# Substitutions in a nanobody against a bacterial response regulatory domain-containing protein

Target, a bacterial response regulatory domain-containing protein: MSDIPKVLIADDEQTCIDFVRASLSDMPCEVLEAFDGQQALDVARKHHPQLIILDIQMPERSGFDVFVELKKDEALASVPVIMMTALGERLGLQFDEKEMGEYMGTEPEAYIDKPVDGASLKETVARLLEQAQA

Starting nanobody (the binder), numbered sequentially like the target: QVQLQESGGGLVQPGGSLRLSCAASGSIISYNFVGWYRQAPGKQREPVAISLTAVFLKYAEPVKGRFTISRDNAQNKVYLQMNSLKPEDTAVYYCWLLNNDTNEDSWGQGTQVTVSS

A model of the two together, with the target as the first chain:
């Protein structure tokens, strides 16, 4: 039996973590959780997930800082990252992957504004996991 | 709770410059967001410039290329350099901090900027 992929969701809100779990519940993946930016780094380094869903507003370290640290780590730099956040609405600004790449040194694989429907999230996750296998 | 105090507002002619300063009563933690919002009469408060990290600076479209935000975390200060001012920039400008540990905003009392000939 081959190992199923691990998907890490880093978000300080349990409601968001529950939503991600429900959205992925019929996929063959293991969902790992982290509740702050430092924990996200610790879990990723320990468990080597195949995909990371990362919120920006978190205690201890922002998702921007976490993303930069993930891409500096040789073991994790190739892991696709989805930035999923309400930050644009929270601040009244719009963001995209290219703009983030200019400031963080590399682009996240996707940027998703919250709220997102579960089917759209599942489709993005499935696509990125399939691309990582290639 | 961090208290924020703005200074540097005033009356200026179109094409002029102003520099706003914001003093924070407590430490500005590097992963917190800081910036400036503005509110013109009868309009909703809108973002002007936000420092998301020391190097990730986000500007509203109408001010890009004219305004520059900077932060000095060691001195607990945030600045907004406003160049090439237009009458449309007339507003009360608020210093703002978002505490990412608590998701709570802190706001200054505001400083009036008036651009008029």
């Amino acid at each position: 039996m081959s190992d199923i992929p691990k998907v890490l969701i880093a978000d300080d809100e349990q409601t968001c973590i529950d939503f991600v779990r429900a959205s992925l519940s019929d996929m063959p993946c293991e969902v790992l959780e982290a509740f702050d930016g430092q924990q996200a780094l610790d879990v990723a380094r320990k468990h080597h997930p195949q995909l990371i869903i990362l919120d920006i507003q978190m205690p201890e370290r922002s998702g921007f800082d976490v993303f930069v640290e993930l891409k500096k780590d040789e073991a994790l730099a190739s892991v696709p990252v989805i930035m999923m956040t309400a930050l644009g609405e929270r601040l009244g600004l719009q963001f995209d992957e290219k703009e983030m790449g200019e400031y963080m040194g590399t682009e996240p694989e996707a940027y998703i504004d919250k709220p997102v429907d579960g089917a759209s999230l599942k489709e993005t996750v499935a696509r990125l996991l399939e691309q990582a296998q290639a | 709770q961090v208290q924020l105090q703005e200074s540097g507002g005033g009356l200026v002619q179109p094409g002029g410059s102003l520099r706003l300063s914001c003093a924070a009563s407590g430490s500005i933690i590097s992963y917190n967001f800081v910036g400036w919002y503005r509110q013109a009469p009868g309009k909703q408060r809108e973002p002007v410039a936000i420092s998301l990290t020391a190097v990730f600076l986000k500007y509203a479209e109408p001010v890009k290329g004219r305004f520059t935000i900077s932060r000095d975390n060691a001195q607990n200060k945030v600045y907004l350099q406003m160049n090439s001012l237009k009458p449309e920039d007339t507003a009360v400008y608020y210093c703002w901090l978002l505490n990412n540990d608590t998701n709570e905003d802190s706001w200054g009392q505001g400083t009036q900027v008036t651009v008029s000939s």

All structures and binding outcomes here are computed predictions, untested by experiment.

## W to D at position 96

The predicted consequence of W to D at position 96, in CDR3, is weakened binding. The tryptophan rests against target L91, whereas aspartate finds no lasting partner. A small, charged group is probably a poor cover for this leucine.

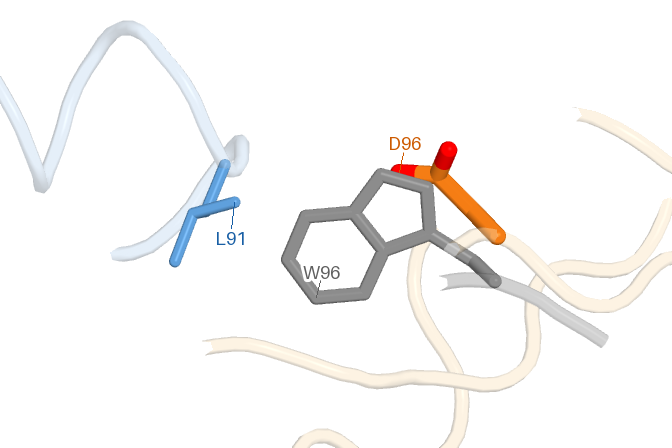
W to D at position 96 beside target L91, with the old side chain gray, the new one orange and target residues blue. In every panel, a dashed line is a polar contact in that particular model; the discussion ignores those that don't recur across predictions.

## L to A at position 57, N to R at position 100

Modelled binding after these CDR2 and CDR3 substitutions is worse than that of the current lead, still the starting design. Alanine keeps the backbone hydrogen bond to target Y103. Arginine, replacing a loosely engaged asparagine, meets target S62 and hydrogen-bonds to the target's M58 backbone, but binder F33 loses target F64. Neither substitution can be blamed alone.

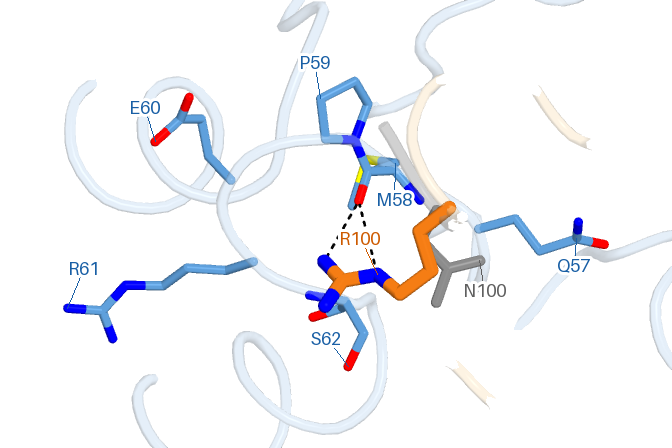
N to R at position 100, with target Q57 through S62.

## L to F at position 52

The binding outlook for L to F at position 52, in CDR2, is likely negative. Leucine contacts target F64 and F95; phenylalanine keeps both and adds L87, L91 and L93. The extra contacts do not explain the decline, though the rigid ring may crowd this hydrophobic patch.

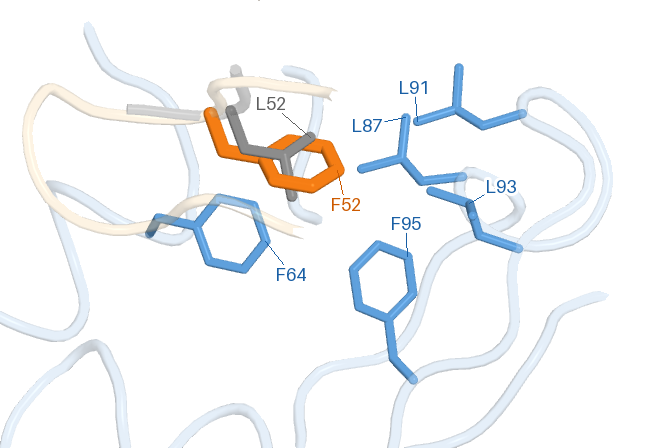
L to F at position 52, with target F64, L87, L91, L93 and F95.

## L to A at position 52, D to E at position 105

Together these substitutions are predicted to weaken binding greatly. In the current lead, binder L52 lies against target F64 and F95, and D105 in CDR3 forms a salt bridge with target R90. The variant cannot be placed reliably, so its contacts are unknown. Alanine may leave a hydrophobic gap, but its effect is not isolated.

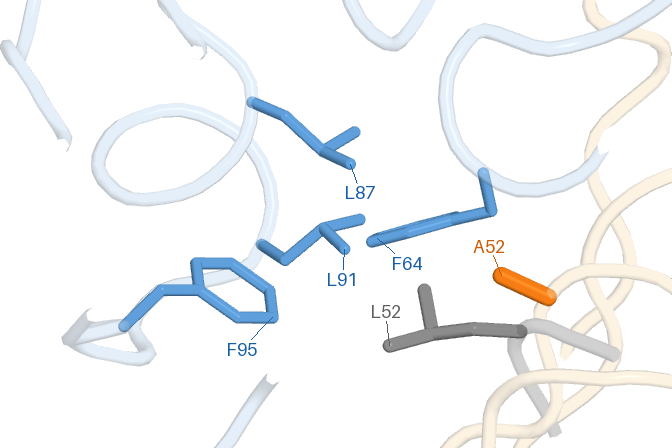
L to A at position 52, with target F64, L87, L91 and F95.

## F to Y at position 56

Computed binding after F to Y at position 56, in CDR2, is better than that of the current lead. The ring keeps its contacts with target F64, F95, E99, M100 and Y103, and gains a hydrogen bond to E99. Tyrosine seems to suit an aromatic patch with an acidic edge. The substitution is carried forward.

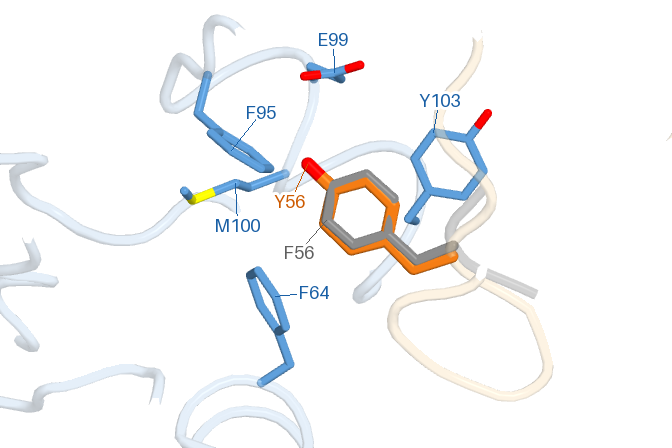
F to Y at position 56, with target F64, F95, E99, M100 and Y103.

## Y to L at position 31, Y to R at position 56

The binding outlook for this pair is likely negative. In CDR1, leucine loses the tyrosine's contacts with target P59, E60 and R61. Arginine at 56 retains target F64 and Y103, adding a salt bridge to D65 and a hydrogen bond to the Y103 backbone, but gives up F95, E99 and M100. The new polar bonds apparently cannot offset the removal of both rings.

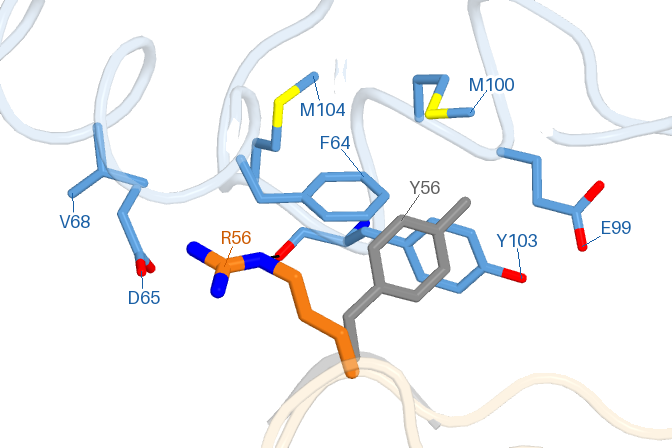
Y to R at position 56, with target residues including F64, D65, E99 and Y103.

## Y to E at position 31, F to I at position 33, Y to V at position 56

The predicted consequence of these substitutions is much weaker binding. Glutamate holds no stable contact where tyrosine met target P59 to R61. Isoleucine, also in CDR1, keeps target L87 but loses I56, S62 and F64, while valine reaches only target F64 and Y103. The smaller side chains probably cover too little surface, though their individual shares are unknown.

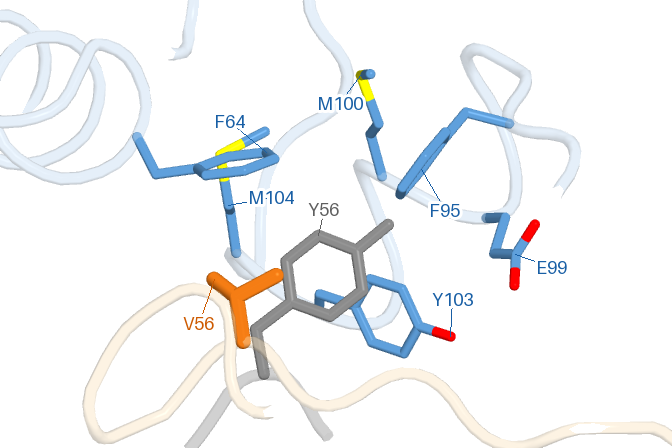
Y to V at position 56, with target residues including F64, F95, M100 and Y103.

## I to T at position 50

Modelled binding after I to T at position 50, in CDR2, falls below that of the current lead. Isoleucine sits against target L91 and L93, which threonine only grazes, and binder K58 loses some contact with target E99. A shorter, more polar side chain appears ill matched to the two leucines.

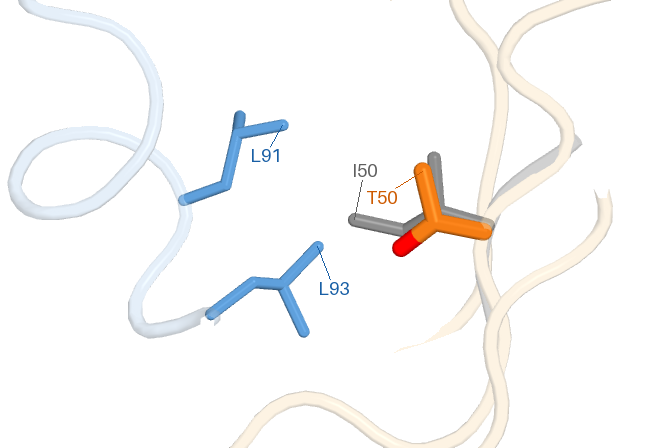
I to T at position 50, with target L91 and L93.

## Y to W at position 31, L to V at position 98

The binding outlook here is likely negative. Of the tyrosine's partners, target P59, E60 and R61, tryptophan keeps only E60. In CDR3, valine still brushes target Q57 and R90 but loses a faint contact with L91. Either loss could matter, even though binder F33 gains target Q57.

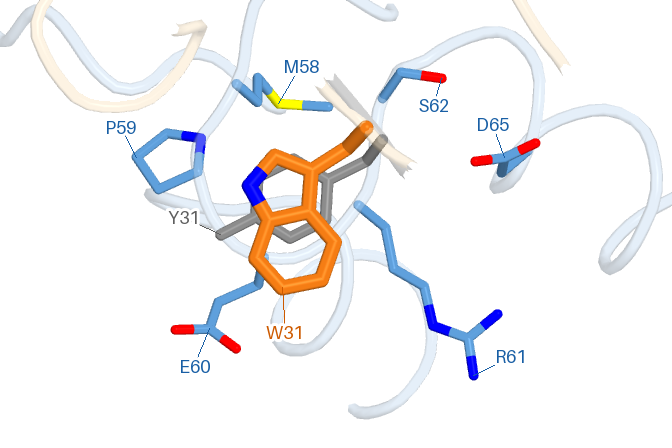
Y to W at position 31, with target M58 through S62 and D65.

## Y to M at position 31, I to L at position 50, D to S at position 105

These substitutions are expected to weaken binding greatly. Methionine merely skims target E60, and serine cannot maintain the salt bridge to target R90. Leucine preserves the contacts with target L91 and L93, while binder D101 loses target P59. The decline may reflect several losses acting together.

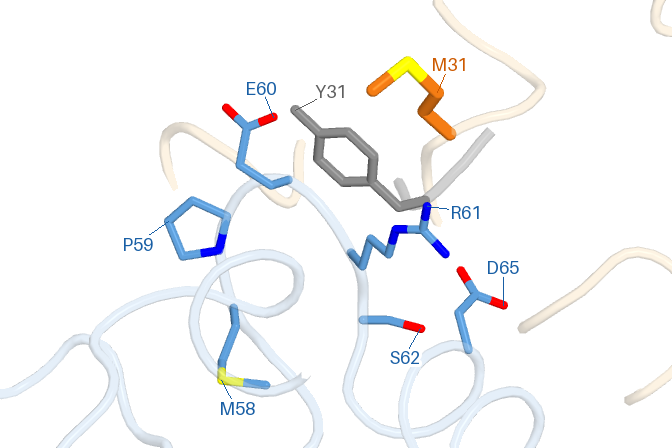
Y to M at position 31, with target M58 through S62 and D65.

## L to M at position 57, D to N at position 101, N to D at position 103

Predicted binding after these substitutions is better than that of the current lead. Methionine, like leucine, has only slight contact with target Y103. In CDR3, asparagine at 101 stays against target P59, removes a negative charge near E60 and hydrogen-bonds to the E60 backbone. Aspartate at 103 keeps a hydrogen bond to target Q57 and exchanges hydrogen bonds to R90 for a salt bridge.

Moving the charge away from a glutamate and toward an arginine is a plausible explanation, although no substitution is tested alone. All three are carried forward.

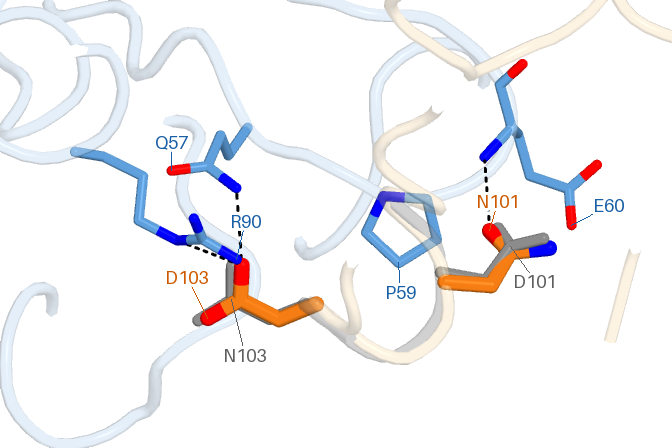
D to N at position 101 and N to D at position 103, with target Q57, P59, E60 and R90.

## D to E at position 105

The binding outlook for D to E at position 105 is likely negative. Both acids form a salt bridge with target R90, so the contacts leave the difference unexplained. The longer side chain may pay more to be held in place.

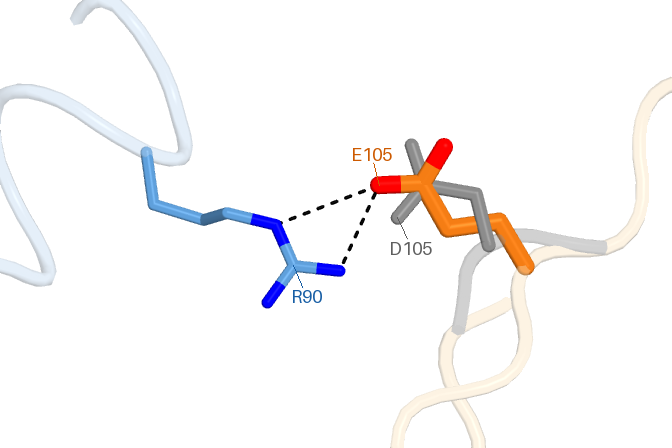
D to E at position 105, with target R90.

## Y to G at position 31, L to R at position 52

The predicted consequence of this pair is a large loss of binding. No trustworthy arrangement of the complex emerges. In the current lead, binder Y31 no longer has a stable contact, while L52 still meets target F64 and F95. Placing a charge against those rings is the likelier problem, but glycine could also loosen CDR1.

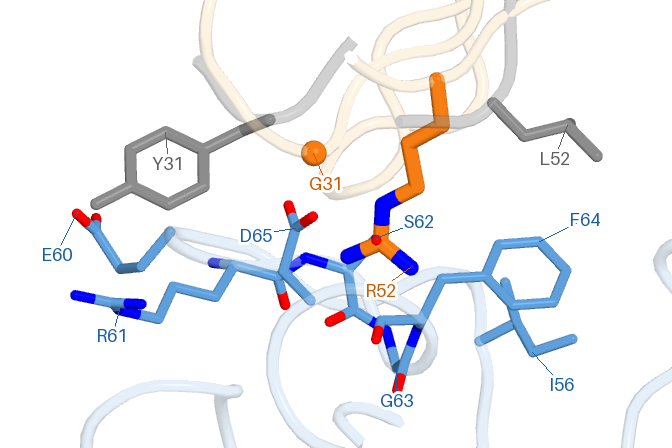
Y to G at position 31 and L to R at position 52, with the variant laid onto the earlier design's pose near target I56 and E60 through D65.

## T to S at position 53, N to L at position 100

Computed binding after these substitutions exceeds that of the current lead. In CDR2, serine gives up the threonine's contact with target F64 and just brushes D65. Leucine settles against target Q57 and S62, where asparagine made only glancing contacts. Binder M57 gains a backbone hydrogen bond to target Y103, while binder D103 loses its bond to target Q57 and binder D105 its salt bridge to target R90.

The closer fit at 100 may outweigh these losses, but the credit belongs to the pair. Both are carried forward.

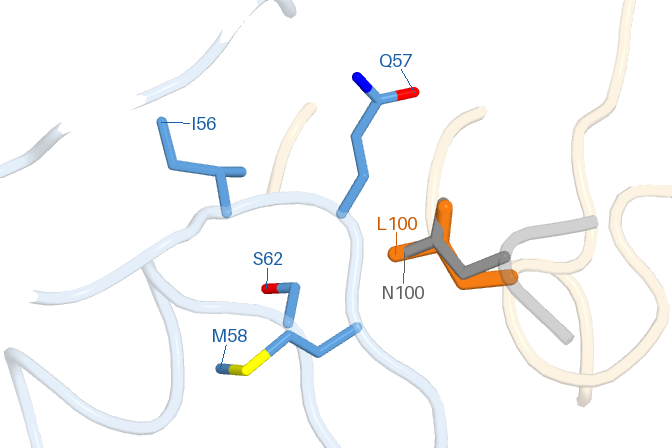
N to L at position 100, with target I56, Q57, M58 and S62.

## M to W at position 57, K to R at position 58

The binding outlook for these CDR2 substitutions is likely negative. Tryptophan keeps the backbone bond to target Y103 and adds packing against it. Arginine preserves the lysine's links to target L93, Q94 and E99 but loses F95. Binder I50 also loses target L93, and binder K64, in the framework, loses a salt bridge to target E99. The bulkier pair may unsettle its neighbours, even as binder D105 regains target R90.

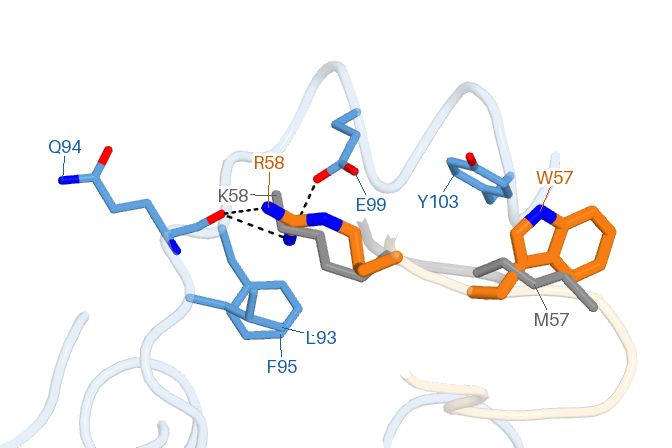
M to W at position 57 and K to R at position 58, with target L93, Q94, F95, E99 and Y103.

## I to T at position 50, Y to S at position 59

These CDR2 substitutions are predicted to weaken binding. Threonine again withdraws from target L91 and L93, and serine loses the tyrosine's light touch on target Y103. Binder K64 loses its salt bridge, although binder F33, D103 and D105 recover contacts. The result agrees with that of threonine alone at 50.

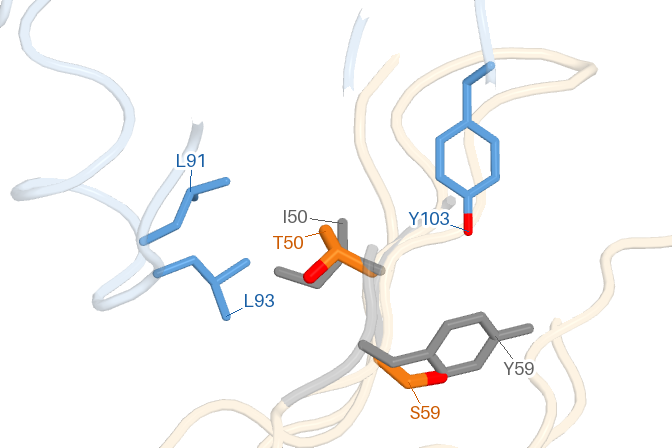
I to T at position 50 and Y to S at position 59, with target L91, L93 and Y103.

## Y to K at position 56, L to I at position 98

Modelled binding after these substitutions is far worse than that of the current lead. The binder shifts on the target. Lysine forms a salt bridge with target E102 in place of all the tyrosine's contacts, and isoleucine loosens the leucine's contact with target R90. Binder L52 trades target F64 for Y103. The ring at 56 may help fix the orientation, though both substitutions could contribute.

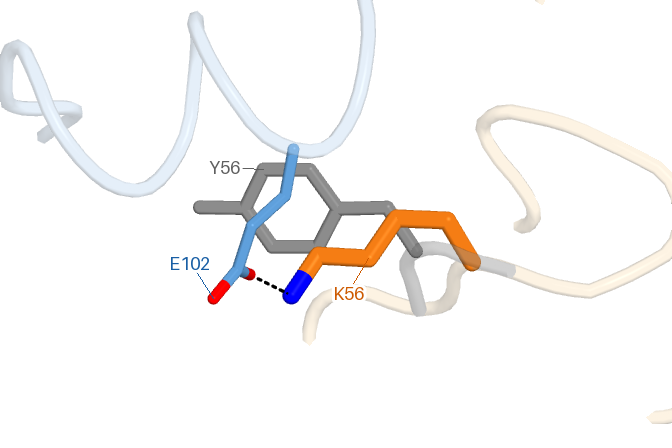
Y to K at position 56 near target E102, with the old binder laid onto the new pose.

## The resulting design

The best design overall has this sequence: QVQLQESGGGLVQPGGSLRLSCAASGSIISYNFVGWYRQAPGKQREPVAISLSAVYMKYAEPVKGRFTISRDNAQNKVYLQMNSLKPEDTAVYYCWLLNLNTDEDSWGQGTQVTVSS

It carries T to S at position 53, F to Y at 56, L to M at 57, N to L at 100, D to N at 101 and N to D at 103. Its interface is modelled with confidence, and its predicted binding is far better than that of the starting design.

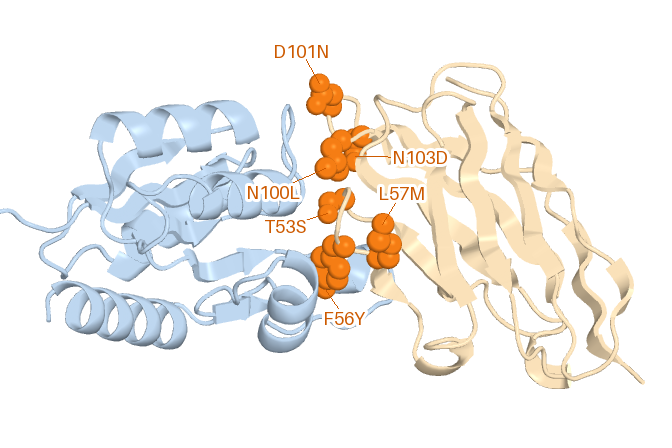
The final complex, with the target pale blue, the binder pale orange and side chains that differ from the start as orange spheres.

## What the target wants from a binder

The predictions favor close hydrophobic cover of target F64, L87, L91, L93 and F95, supplied by binder F33, I50, L52 and W96. Position 52 does best with a medium aliphatic side chain, and position 56 with a tyrosine that also hydrogen-bonds to target E99. The binder framework contributes throughout: Y37 bonds to the target's L91 backbone, and P47 lies against target G92 and L93.

Around this core, the favored design sets binder K58 and K64 against target E99, and an acid at 103 against target R90. It has neutral asparagine at 101 beside target E60, and leucine at 100 against target Q57 and S62. The support for positions 100, 101 and 103 comes only from combined substitutions.

The predictions disfavor small polar replacements at 50 and 96, a phenyl ring at 52 and a longer acid at 105. Every variant that removes the ring at 56, or puts alanine or arginine at 52, also fares worse, always alongside other changes. Added contacts or salt bridges do not by themselves signal better predicted binding, particularly when hydrophobic cover is lost.